The target is a DUF5405 domain-containing protein from Bastillevirinae, a group of bacteriophages.

Target sequence: MNIQLNENYKLTSDQHNVILNRKNKKKEDNPNTEDTYSAIAFYPNLEQACNGLIDKEIRLSEATSIEQLVNDMTKLKDEIVVAIKESGGK

The starting binder is an antibody Fv, numbered sequentially along each chain, VH and VL.

Starting design: VH: QVQLVESGAEVKKPGSSVKVSCKASGGDFYNFAISWVRQAPGQGPEWMGGIRLIDGETKYAPKFQGRVTITADDFAGTVYMELSSLRSEDTAMYYCAKLLFDFNFDDPDVWGKGTTVTVSS VL: QSVLTQPPSVSAAPGQKVTISCSGSSSNIEDGYVSWYQQLPGTAPKLLIYDDDKRLSGIPDRFSGSKSGTSATLGITGLQTGDEADYYCGTDDSSLNLPGVFGGGTKLTVL

A model of the two together, with the target as the first chain:
């Protein structure tokens, strides 16, 4: 499995897990380098991985109001759904 | 909400060992990486080591390699840190912490209240 | 000792702005991700800033982080007496193979 969810996250898999990966920062002087990612969580299935990402992003959010937070999380949810559909997942 | 509680304060003699526990509650314990960080009086924090709970992988700071052992009991939701061959310089507050991004041993996010280990003759 | 250098103390009046510096190297601050911690007296450190300049959920926007080269800065505006604490920078260090190195801390006094 290798599903790019959005600009910052992708899902990979091993024999037992769905792996949530987060994009590393690039050095500013070399814009031609390939993006790299680091694993940040392991889940038993795709549904739990997607829910886990939403929970993590709530913790990381700089939103200053509940309305902004809900809007941001709705956008993230929509990106996840689109990415899964485009990868041929169900 | 994740909460971490270390075991109680200890007073030890030089040359002995100490084993501190850290009980986690709330959250998804399976995905946690737990680090141990100590803070001597008047000094900044010092990272000692950590454990990734999904596979039990450990990492130790070179300064503590050979003296520190970190283990976990998945069913008890508890992580242990044992420090051997204690010296007066090991007198500090000891914290367990859940890491922000987990598996690459990153920033401590949720910290326990800490427990004091005092080493004196 | 600490591979990250912070001033031992800073002070300012309520309502003012203060900055706290953190100096390191290419193997830590420049190449890594800087975090900032607040430690109130008698408590554990609290993570404020991660990824150089991002606030965790619930942290007021009067706290800000920035990084340039091998230096990082924590800014605090609209100082309150409750901000009186020790502040630590932290980052990973690739040359020491350490995921966490911390500064020696800066005591902020609000006068």
């Amino acid at each position: 499995m290798n599903i790019q969810l959005n600009e910052n996250y992708k899902l990979t898999s091993d024999q037992h897990n769905v792996i949530l990966n987060r994009k590393n920062k690039k050095k500013e002087d070399n814009p031609n380098t390939e993006d790299t990612y680091s694993a940040i969580a392991f889940y038993p299935n795709l549904e739990q991985a997607c829910n886990g990402l939403i929970d993590k992003e709530i913790r990381l959010s700089e939103a200053t109001s509940i309305e902004q937070l809900v809007n941001d999380m709705t956008k993230l949810k929509d990106e996840i759904v689109v990415a899964i559909k485009e990868s041929g997942g169900k | 909400q994740v909460q971490l509680v270390e075991s109680g304060a200890e007073v030890k003699k030089p040359g002995s060992s100490v084993k501190v526990s850290c009980k986690a509650s709330g959250g998804d314990f399976y995905n946690f990486a737990i680090s141990w960080v100590r803070q001597a009086p008047g000094q900044g924090p010092e990272w000692m080591g950590g454990i990734r709970l999904i596979d039990g992988e450990t990492k130790y700071a070179p300064k503590f390699q050979g003296r520190v052992t970190i283990t976990a009991d998945d069913f008890a939701g508890t992580v242990y840190m044992e420090l051997s061959s204690l010296r007066s310089e090991d007198t500090a507050m000891y914290y367990c912490a859940k890491l922000l991004f987990d598996f690459n041993f990153d920033d401590p996010d949720v910290w326990g209240k800490g427990t004091t280990v005092t080493v004196s003759s | 000792q600490s591979v990250l250098t912070q001033p031992p103390s800073v002070s300012a009046a309520p309502g003012q702005k203060v900055t706290i510096s953190c100096s390191g190297s290419s193997s830590n601050i420049e190449d890594g991700y800087v975090s900032w911690y607040q430690q109130l007296p008698g408590t554990a450190p609290k993570l404020l800033i991660y990824d150089d300049d991002k606030r965790l959920s619930g942290i007021p926007d009067r706290f800000s982080g920035s990084k340039s080269g091998t230096s990082a800065t924590l800014g605090i505006t609209g100082l309150q007496t409750g901000d009186e604490a020790d502040y630590y920078c932290g980052t990973d260090d690739s040359s020491l193979n350490l995921p966490g190195v911390f500064g020696g801390g800066t005591k902020l006094t609000v006068l």

The site centred on three pieces of the target: the strand A39 to Y43, the helix carrying K56, R59 and L60, and the loop from S61 to T64. R22 and K25 added positive charge at one edge. In the starting design, F103 of VH lay against I40 and F42, while F101 of VH covered R22 and L60. D109 of VH formed a salt bridge with R59, and D51 of VL formed one with R22. Y50 of VL met L60.

Everything here was computed, not measured: the structures were predicted, and each effect came from comparing a model's scores for the interfaces.

Trial 1: VH 29 and VL 56

Upon F to E at position 29 in VH and L to P at position 56 in VL, the complex with the target was predicted to form less readily. The best design so far was still the starting one. F29 had no steady contact to lose, whereas L56 had rested on the target's R59. Neither new residue was placed with confidence. Proline's smaller side chain may have covered R59 less well, but the two substitutions came together and their effects cannot be separated.

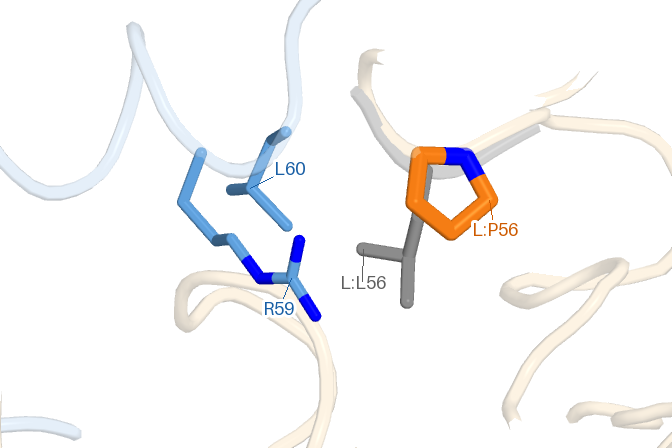
L to P at position 56 in VL, laid onto the earlier design's pose near the target's R59 and L60, with the old side chain gray, the new one orange and the target's residues blue. Each close-up shows one of several predicted models, with close polar atoms joined by dashes; the text goes by what most predictions agree on, which may be fewer bonds.

Trial 2: VH 101

Under F to V at position 101 in VH, affinity for the target was predicted to go down by a large margin, so the substitution was not kept. F101 had packed against the target's R22 and L60, and the model could not settle on a position for V101. Valine is smaller and has no aromatic ring, so it probably covered less of that surface.

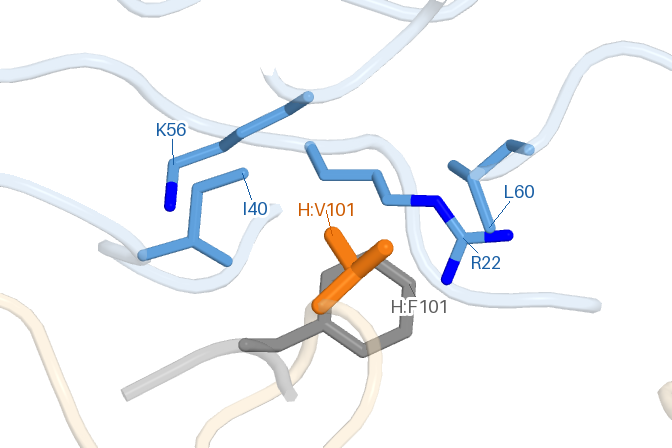
F to V at position 101 in VH, with the target's R22, I40, K56 and L60.

Trial 3: VH 54, 101 and 109

With I to V at position 54, F to Q at position 101 and D to T at position 109, all in VH, the binder was predicted to be looser than the best design so far, which stayed in place. The old residues had touched F42, covered R22 and L60, and formed a salt bridge with R59, in that order. None of the replacements was confidently placed. Threonine carries no charge to pair with R59, which may have contributed, though the trial cannot say how much.

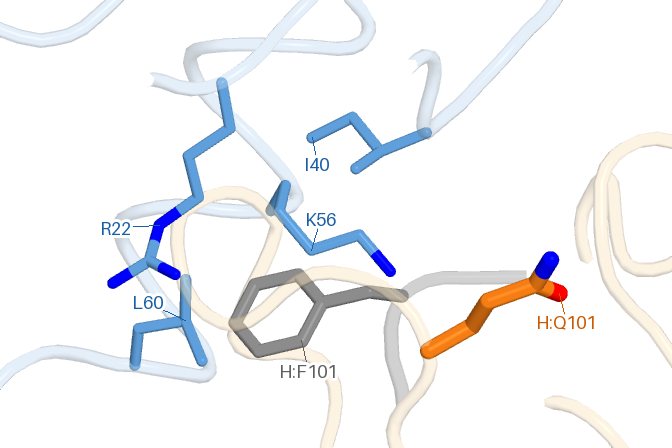
F to Q at position 101 in VH, laid onto the earlier design's pose, with the target's R22, I40, K56 and L60.

Trial 4: VH 103 and VL 51

Engineered into the best design so far, F to I at position 103 in VH and D to E at position 51 in VL were predicted to tighten binding to the target by a large margin. This pair became the new best design so far. F103 had packed on I40 and F42, yet I103 showed no steady contact. E51 kept the salt bridge with R22, and its backbone gained a hydrogen bond to K25. D53 of VL also gained a salt bridge with K25. The added pairing with K25 may have helped, but the contacts do not show what the isoleucine contributed.

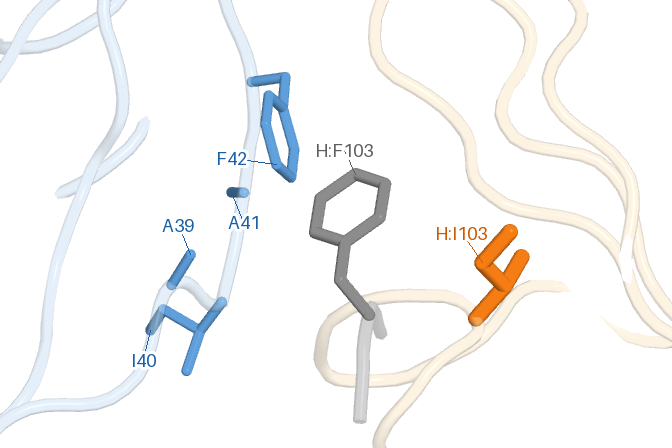
F to I at position 103 in VH, with the target's A39, I40, A41 and F42.

Trial 5: VL 32, 53 and 57

Upon G to P at position 32, D to N at position 53 and S to F at position 57, all in VL, the complex was predicted to form more readily, and the three were carried forward. F57 kept its backbone pairing with R59 and S61 and spread over R59, S61, A63 and L69, where S57 had packed on R59 alone. The backbones of P32 and D31 gained hydrogen bonds to K25. On the other side of the ledger, N53 lost the salt bridge with K25, and Y33 lost its side-chain hydrogen bond to K25's backbone. The larger, aromatic F57 plausibly helped, but the trial does not isolate it.

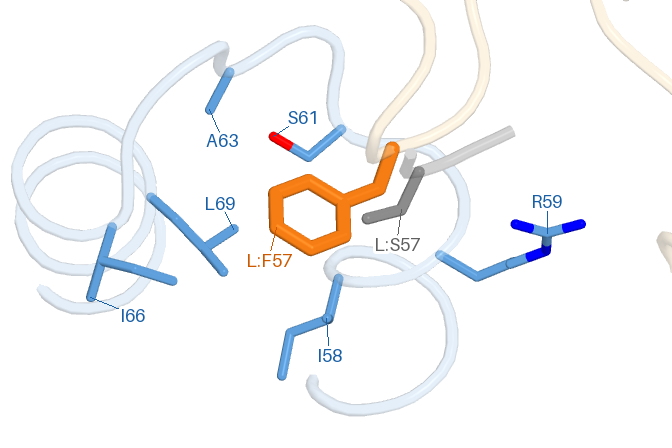
S to F at position 57 in VL, with the target's I58, R59, S61, A63, I66 and L69.

Trial 6: VH 103

Under I to F at position 103 in VH, affinity was predicted to go down, and isoleucine was retained. I103 now packed on A39 and I40, and F103 reached F42 as well. Meanwhile the backbone hydrogen bonds from L100 of VH to K56 and from P32 of VL to K25 disappeared. The bulkier ring may have gained local contact at the expense of those neighbours.

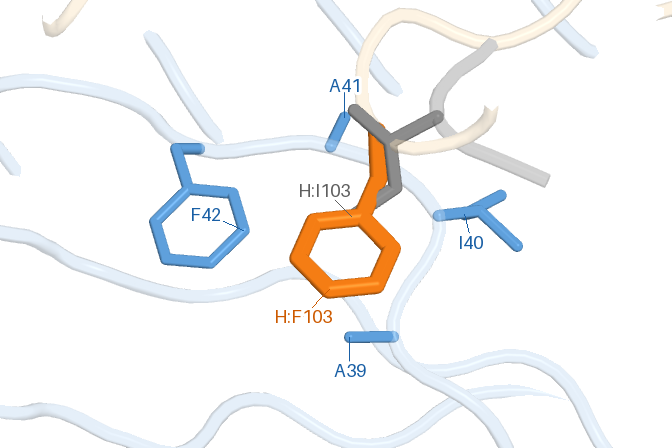
I to F at position 103 in VH, with the target's A39, I40, A41 and F42.

Trial 7: VL 57

With F to H at position 57 in VL, the binder was predicted to be looser than the best design so far, which did not change. H57 kept the backbone pairing with R59 and S61 but packed only on R59, giving up S61, A63 and L69. The L100 and P32 backbone hydrogen bonds were lost again. Histidine is smaller and more polar than phenylalanine, which probably suits the greasy part of this patch less well.

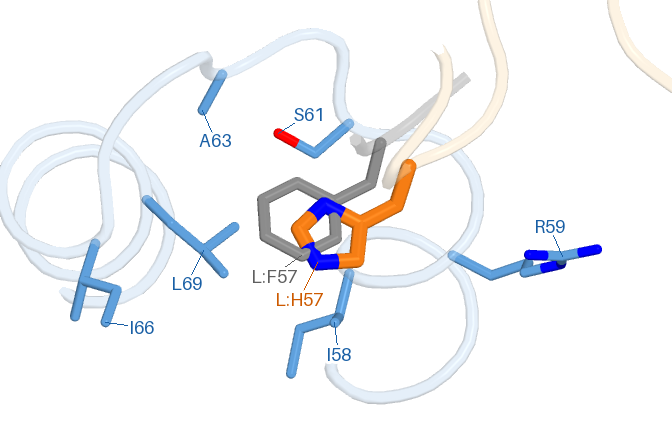
F to H at position 57 in VL, with the target's I58, R59, S61, A63, I66 and L69.

Trial 8: VL 56

Engineered into the best design so far, L to F at position 56 in VL was predicted to loosen binding to the target by a large margin, so leucine stayed. L56 had packed on R59 and L60, and F56 had no confident placement. The ring may simply have been too large for the space leucine filled.

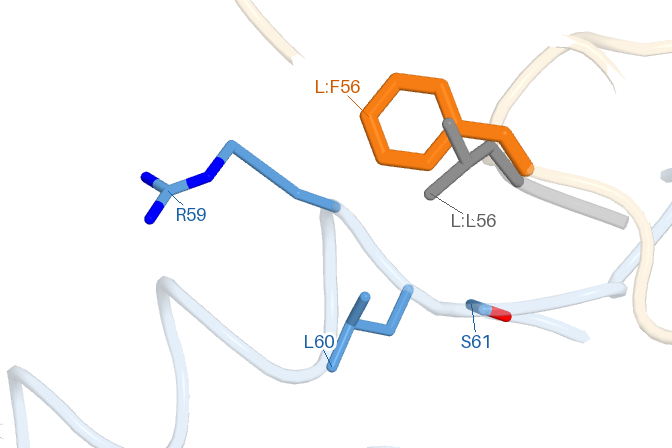
L to F at position 56 in VL, with the target's R59, L60 and S61.

Trial 9: VH 103 and VL 57

Upon I to F at position 103 in VH and F to S at position 57 in VL, the complex was predicted to form far less readily, and neither substitution was kept. F103 packed on A39 only. S57 made a side-chain hydrogen bond to the backbone of I58, but lost the contacts with S61, A63 and L69. Serine is small and polar, so it likely could not replace that coverage. F103 had already been predicted to weaken binding by itself, so the serine's share is unclear.

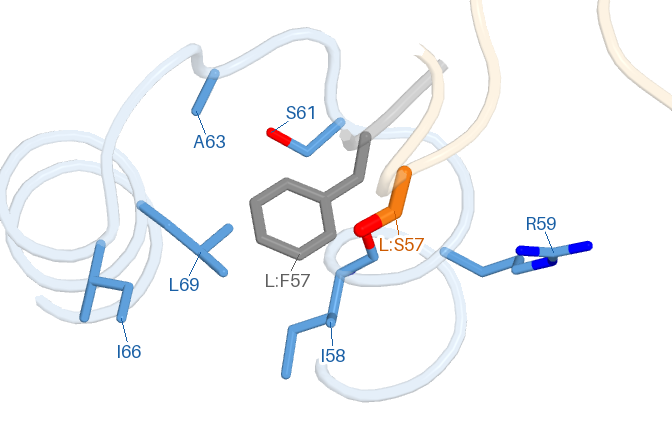
F to S at position 57 in VL, with the target's I58, R59, S61, A63, I66 and L69.

Trial 10: VH 100 and 101, VL 33

Under L to V at position 100 and F to R at position 101 in VH, with Y to F at position 33 in VL, affinity was predicted to go down by a large margin. The best design so far was left alone. L100 had packed on L60, F101 on R22 and L60, and Y33 on K25. All three replacements lacked a confident placement. An arginine near the target's R22 would probably meet like charge, though the blame cannot be divided among the three.

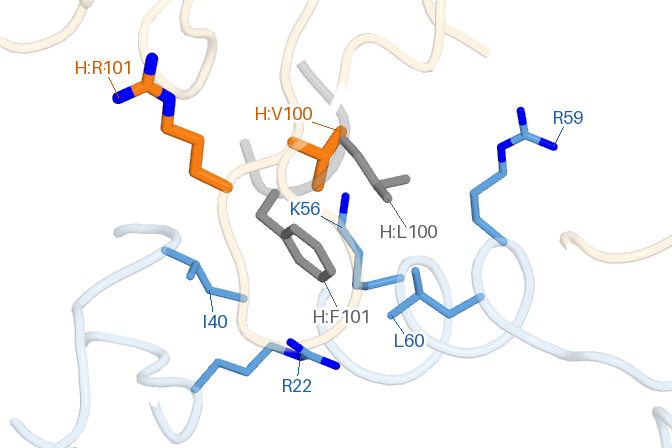
L to V at position 100 and F to R at position 101 in VH, laid onto the earlier design's pose, with the target's R22, I40, K56, R59 and L60.

Trial 11: VH 99

With L to S at position 99 in VH, the binder was predicted to be tighter than the previous best, and it became the best design so far. Neither L99 nor S99 had a steady contact with the target. Nearby, N104 of VH gained a side-chain hydrogen bond to the backbone of A39. That may account for part of the gain, but any influence of S99 was indirect, and the contacts do not fully explain it.

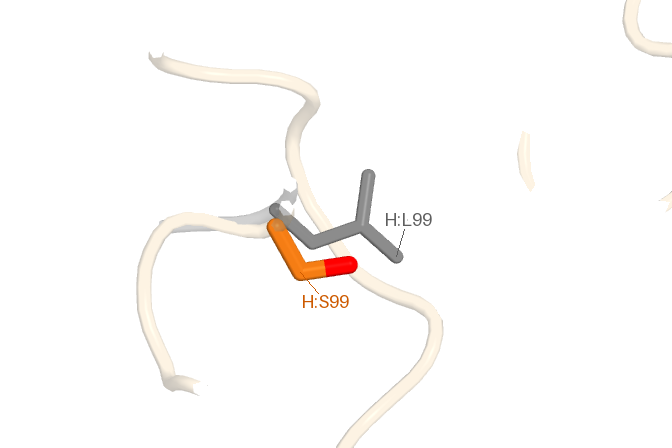
L to S at position 99 in VH, with no target residue close enough to be drawn.

Trial 12: VL 51

Engineered into the best design so far, E to Y at position 51 in VL was predicted to loosen binding to the target, and glutamate was retained. Y51 still packed on R22 and hydrogen-bonded to it, but the salt bridge was gone. So was the L100 backbone hydrogen bond to K56. An uncharged tyrosine probably answers R22 less well than an acid does.

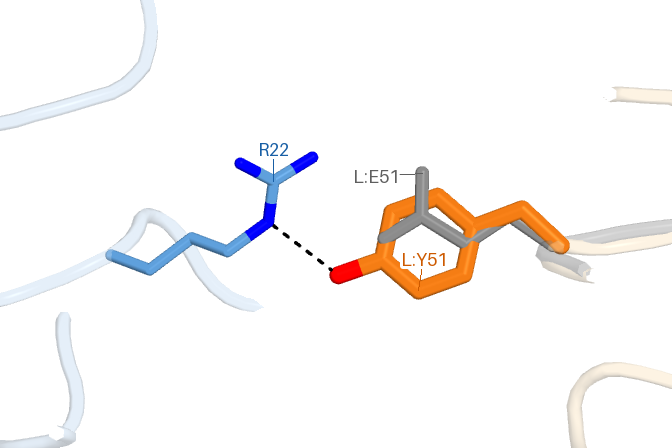
E to Y at position 51 in VL, with the target's R22.

Trial 13: VH 28 and 109, VL 32

Upon D to W at position 28 and D to Y at position 109 in VH, with P to Y at position 32 in VL, the complex was predicted to form far less readily, and the best design so far stood. D28 had only grazed F42 and Y43, but D109 had held a salt bridge with R59, and P32 a backbone hydrogen bond to K25. None of the new residues was placed with confidence. Losing the negative charge opposite R59 is one likely cost among three entangled changes.

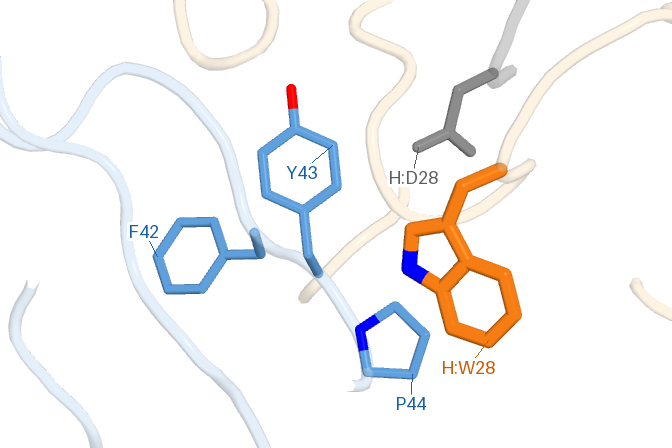
D to W at position 28 in VH, with the target's F42, Y43 and P44.

Trial 14: VL 50

Under Y to G at position 50 in VL, affinity was predicted to go down by a large margin, and tyrosine was kept. Y50 had packed on L60 and hydrogen-bonded through its side chain to L60's backbone. G50 made only marginal contact there. E51 gained a salt bridge with K56, but F101 of VH left R22. With no side chain, glycine could supply neither of tyrosine's contacts, the likeliest reason for the drop.

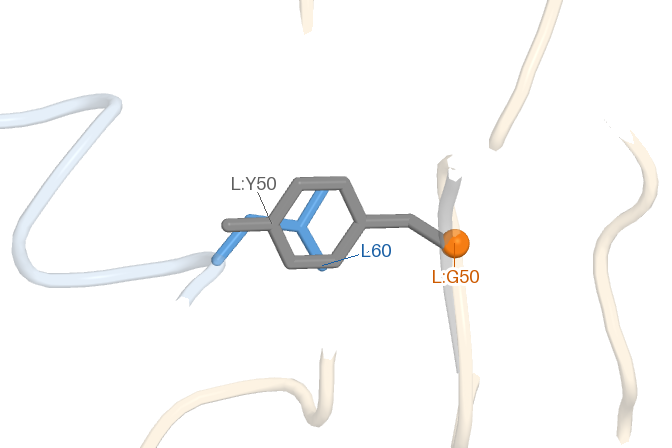
Y to G at position 50 in VL, with the old binder laid onto the new pose beside the target's L60.

Trial 15: VH 100 and 102, VL 31

With L to F at position 100 and D to K at position 102 in VH, and D to G at position 31 in VL, the binder was predicted to be much looser than the best design so far, which was not replaced. L100 had packed on L60, D102 had formed a salt bridge with K56, and D31 had offered K25 a backbone hydrogen bond. The model placed none of the replacements confidently. Lysine at 102 would probably repel K56, but the three effects remain tangled.

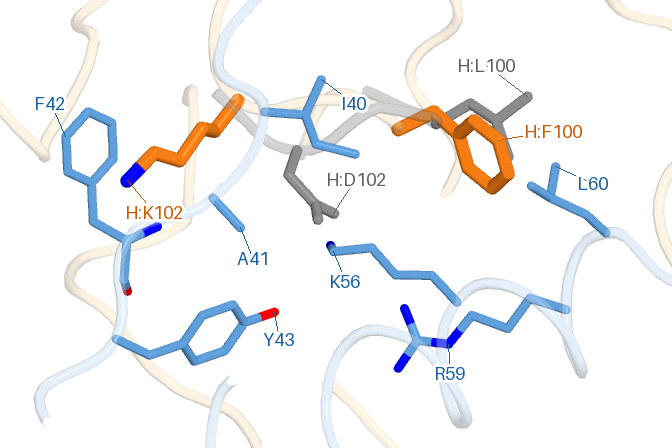
L to F at position 100 and D to K at position 102 in VH, with the target's I40, A41, F42, Y43, K56, R59 and L60.

The best design overall

The overall best was the design from trial 11, predicted to bind far better than the start. It carries S99 and I103 in VH, and P32, E51, N53 and F57 in VL.

Final design: VH: QVQLVESGAEVKKPGSSVKVSCKASGGDFYNFAISWVRQAPGQGPEWMGGIRLIDGETKYAPKFQGRVTITADDFAGTVYMELSSLRSEDTAMYYCAKSLFDINFDDPDVWGKGTTVTVSS VL: QSVLTQPPSVSAAPGQKVTISCSGSSSNIEDPYVSWYQQLPGTAPKLLIYEDNKRLFGIPDRFSGSKSGTSATLGITGLQTGDEADYYCGTDDSSLNLPGVFGGGTKLTVL

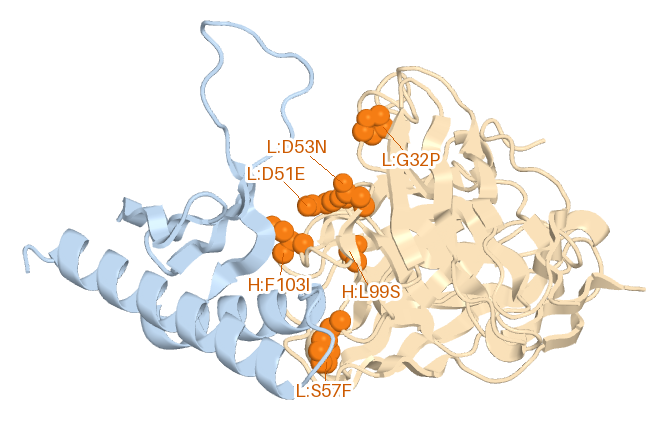
The whole final complex, target pale blue and binder pale orange, with the side chains that differ from the start as orange spheres.

What this target wants from a binder

The predictions favored greasy or aromatic side chains over the target's L60 and its surroundings. Three positions were tested singly. F101 of VH was preferred to valine, L56 of VL to phenylalanine, and Y50 of VL, which also hydrogen-bonds, to glycine. At VL 57, phenylalanine was favored over histidine; serine also fared worse, but only alongside other substitutions.

Against the A39 to F42 strand, the predictions favored isoleucine over phenylalanine at VH 103, so more contact was not always better. Serine at VH 99 helped without touching the target.

The positive residues call for acids. E51 of VL facing R22 was favored over tyrosine, while its advantage over aspartate was never isolated. D109 facing R59 and D102 facing K56, both in VH, look worth keeping, though they were replaced only in combination. What to avoid, as far as these predictions go, is trimming the side chains over L60, adding bulk at VL 56 or VH 103, and, more tentatively, placing positive charge opposite R22 or K56.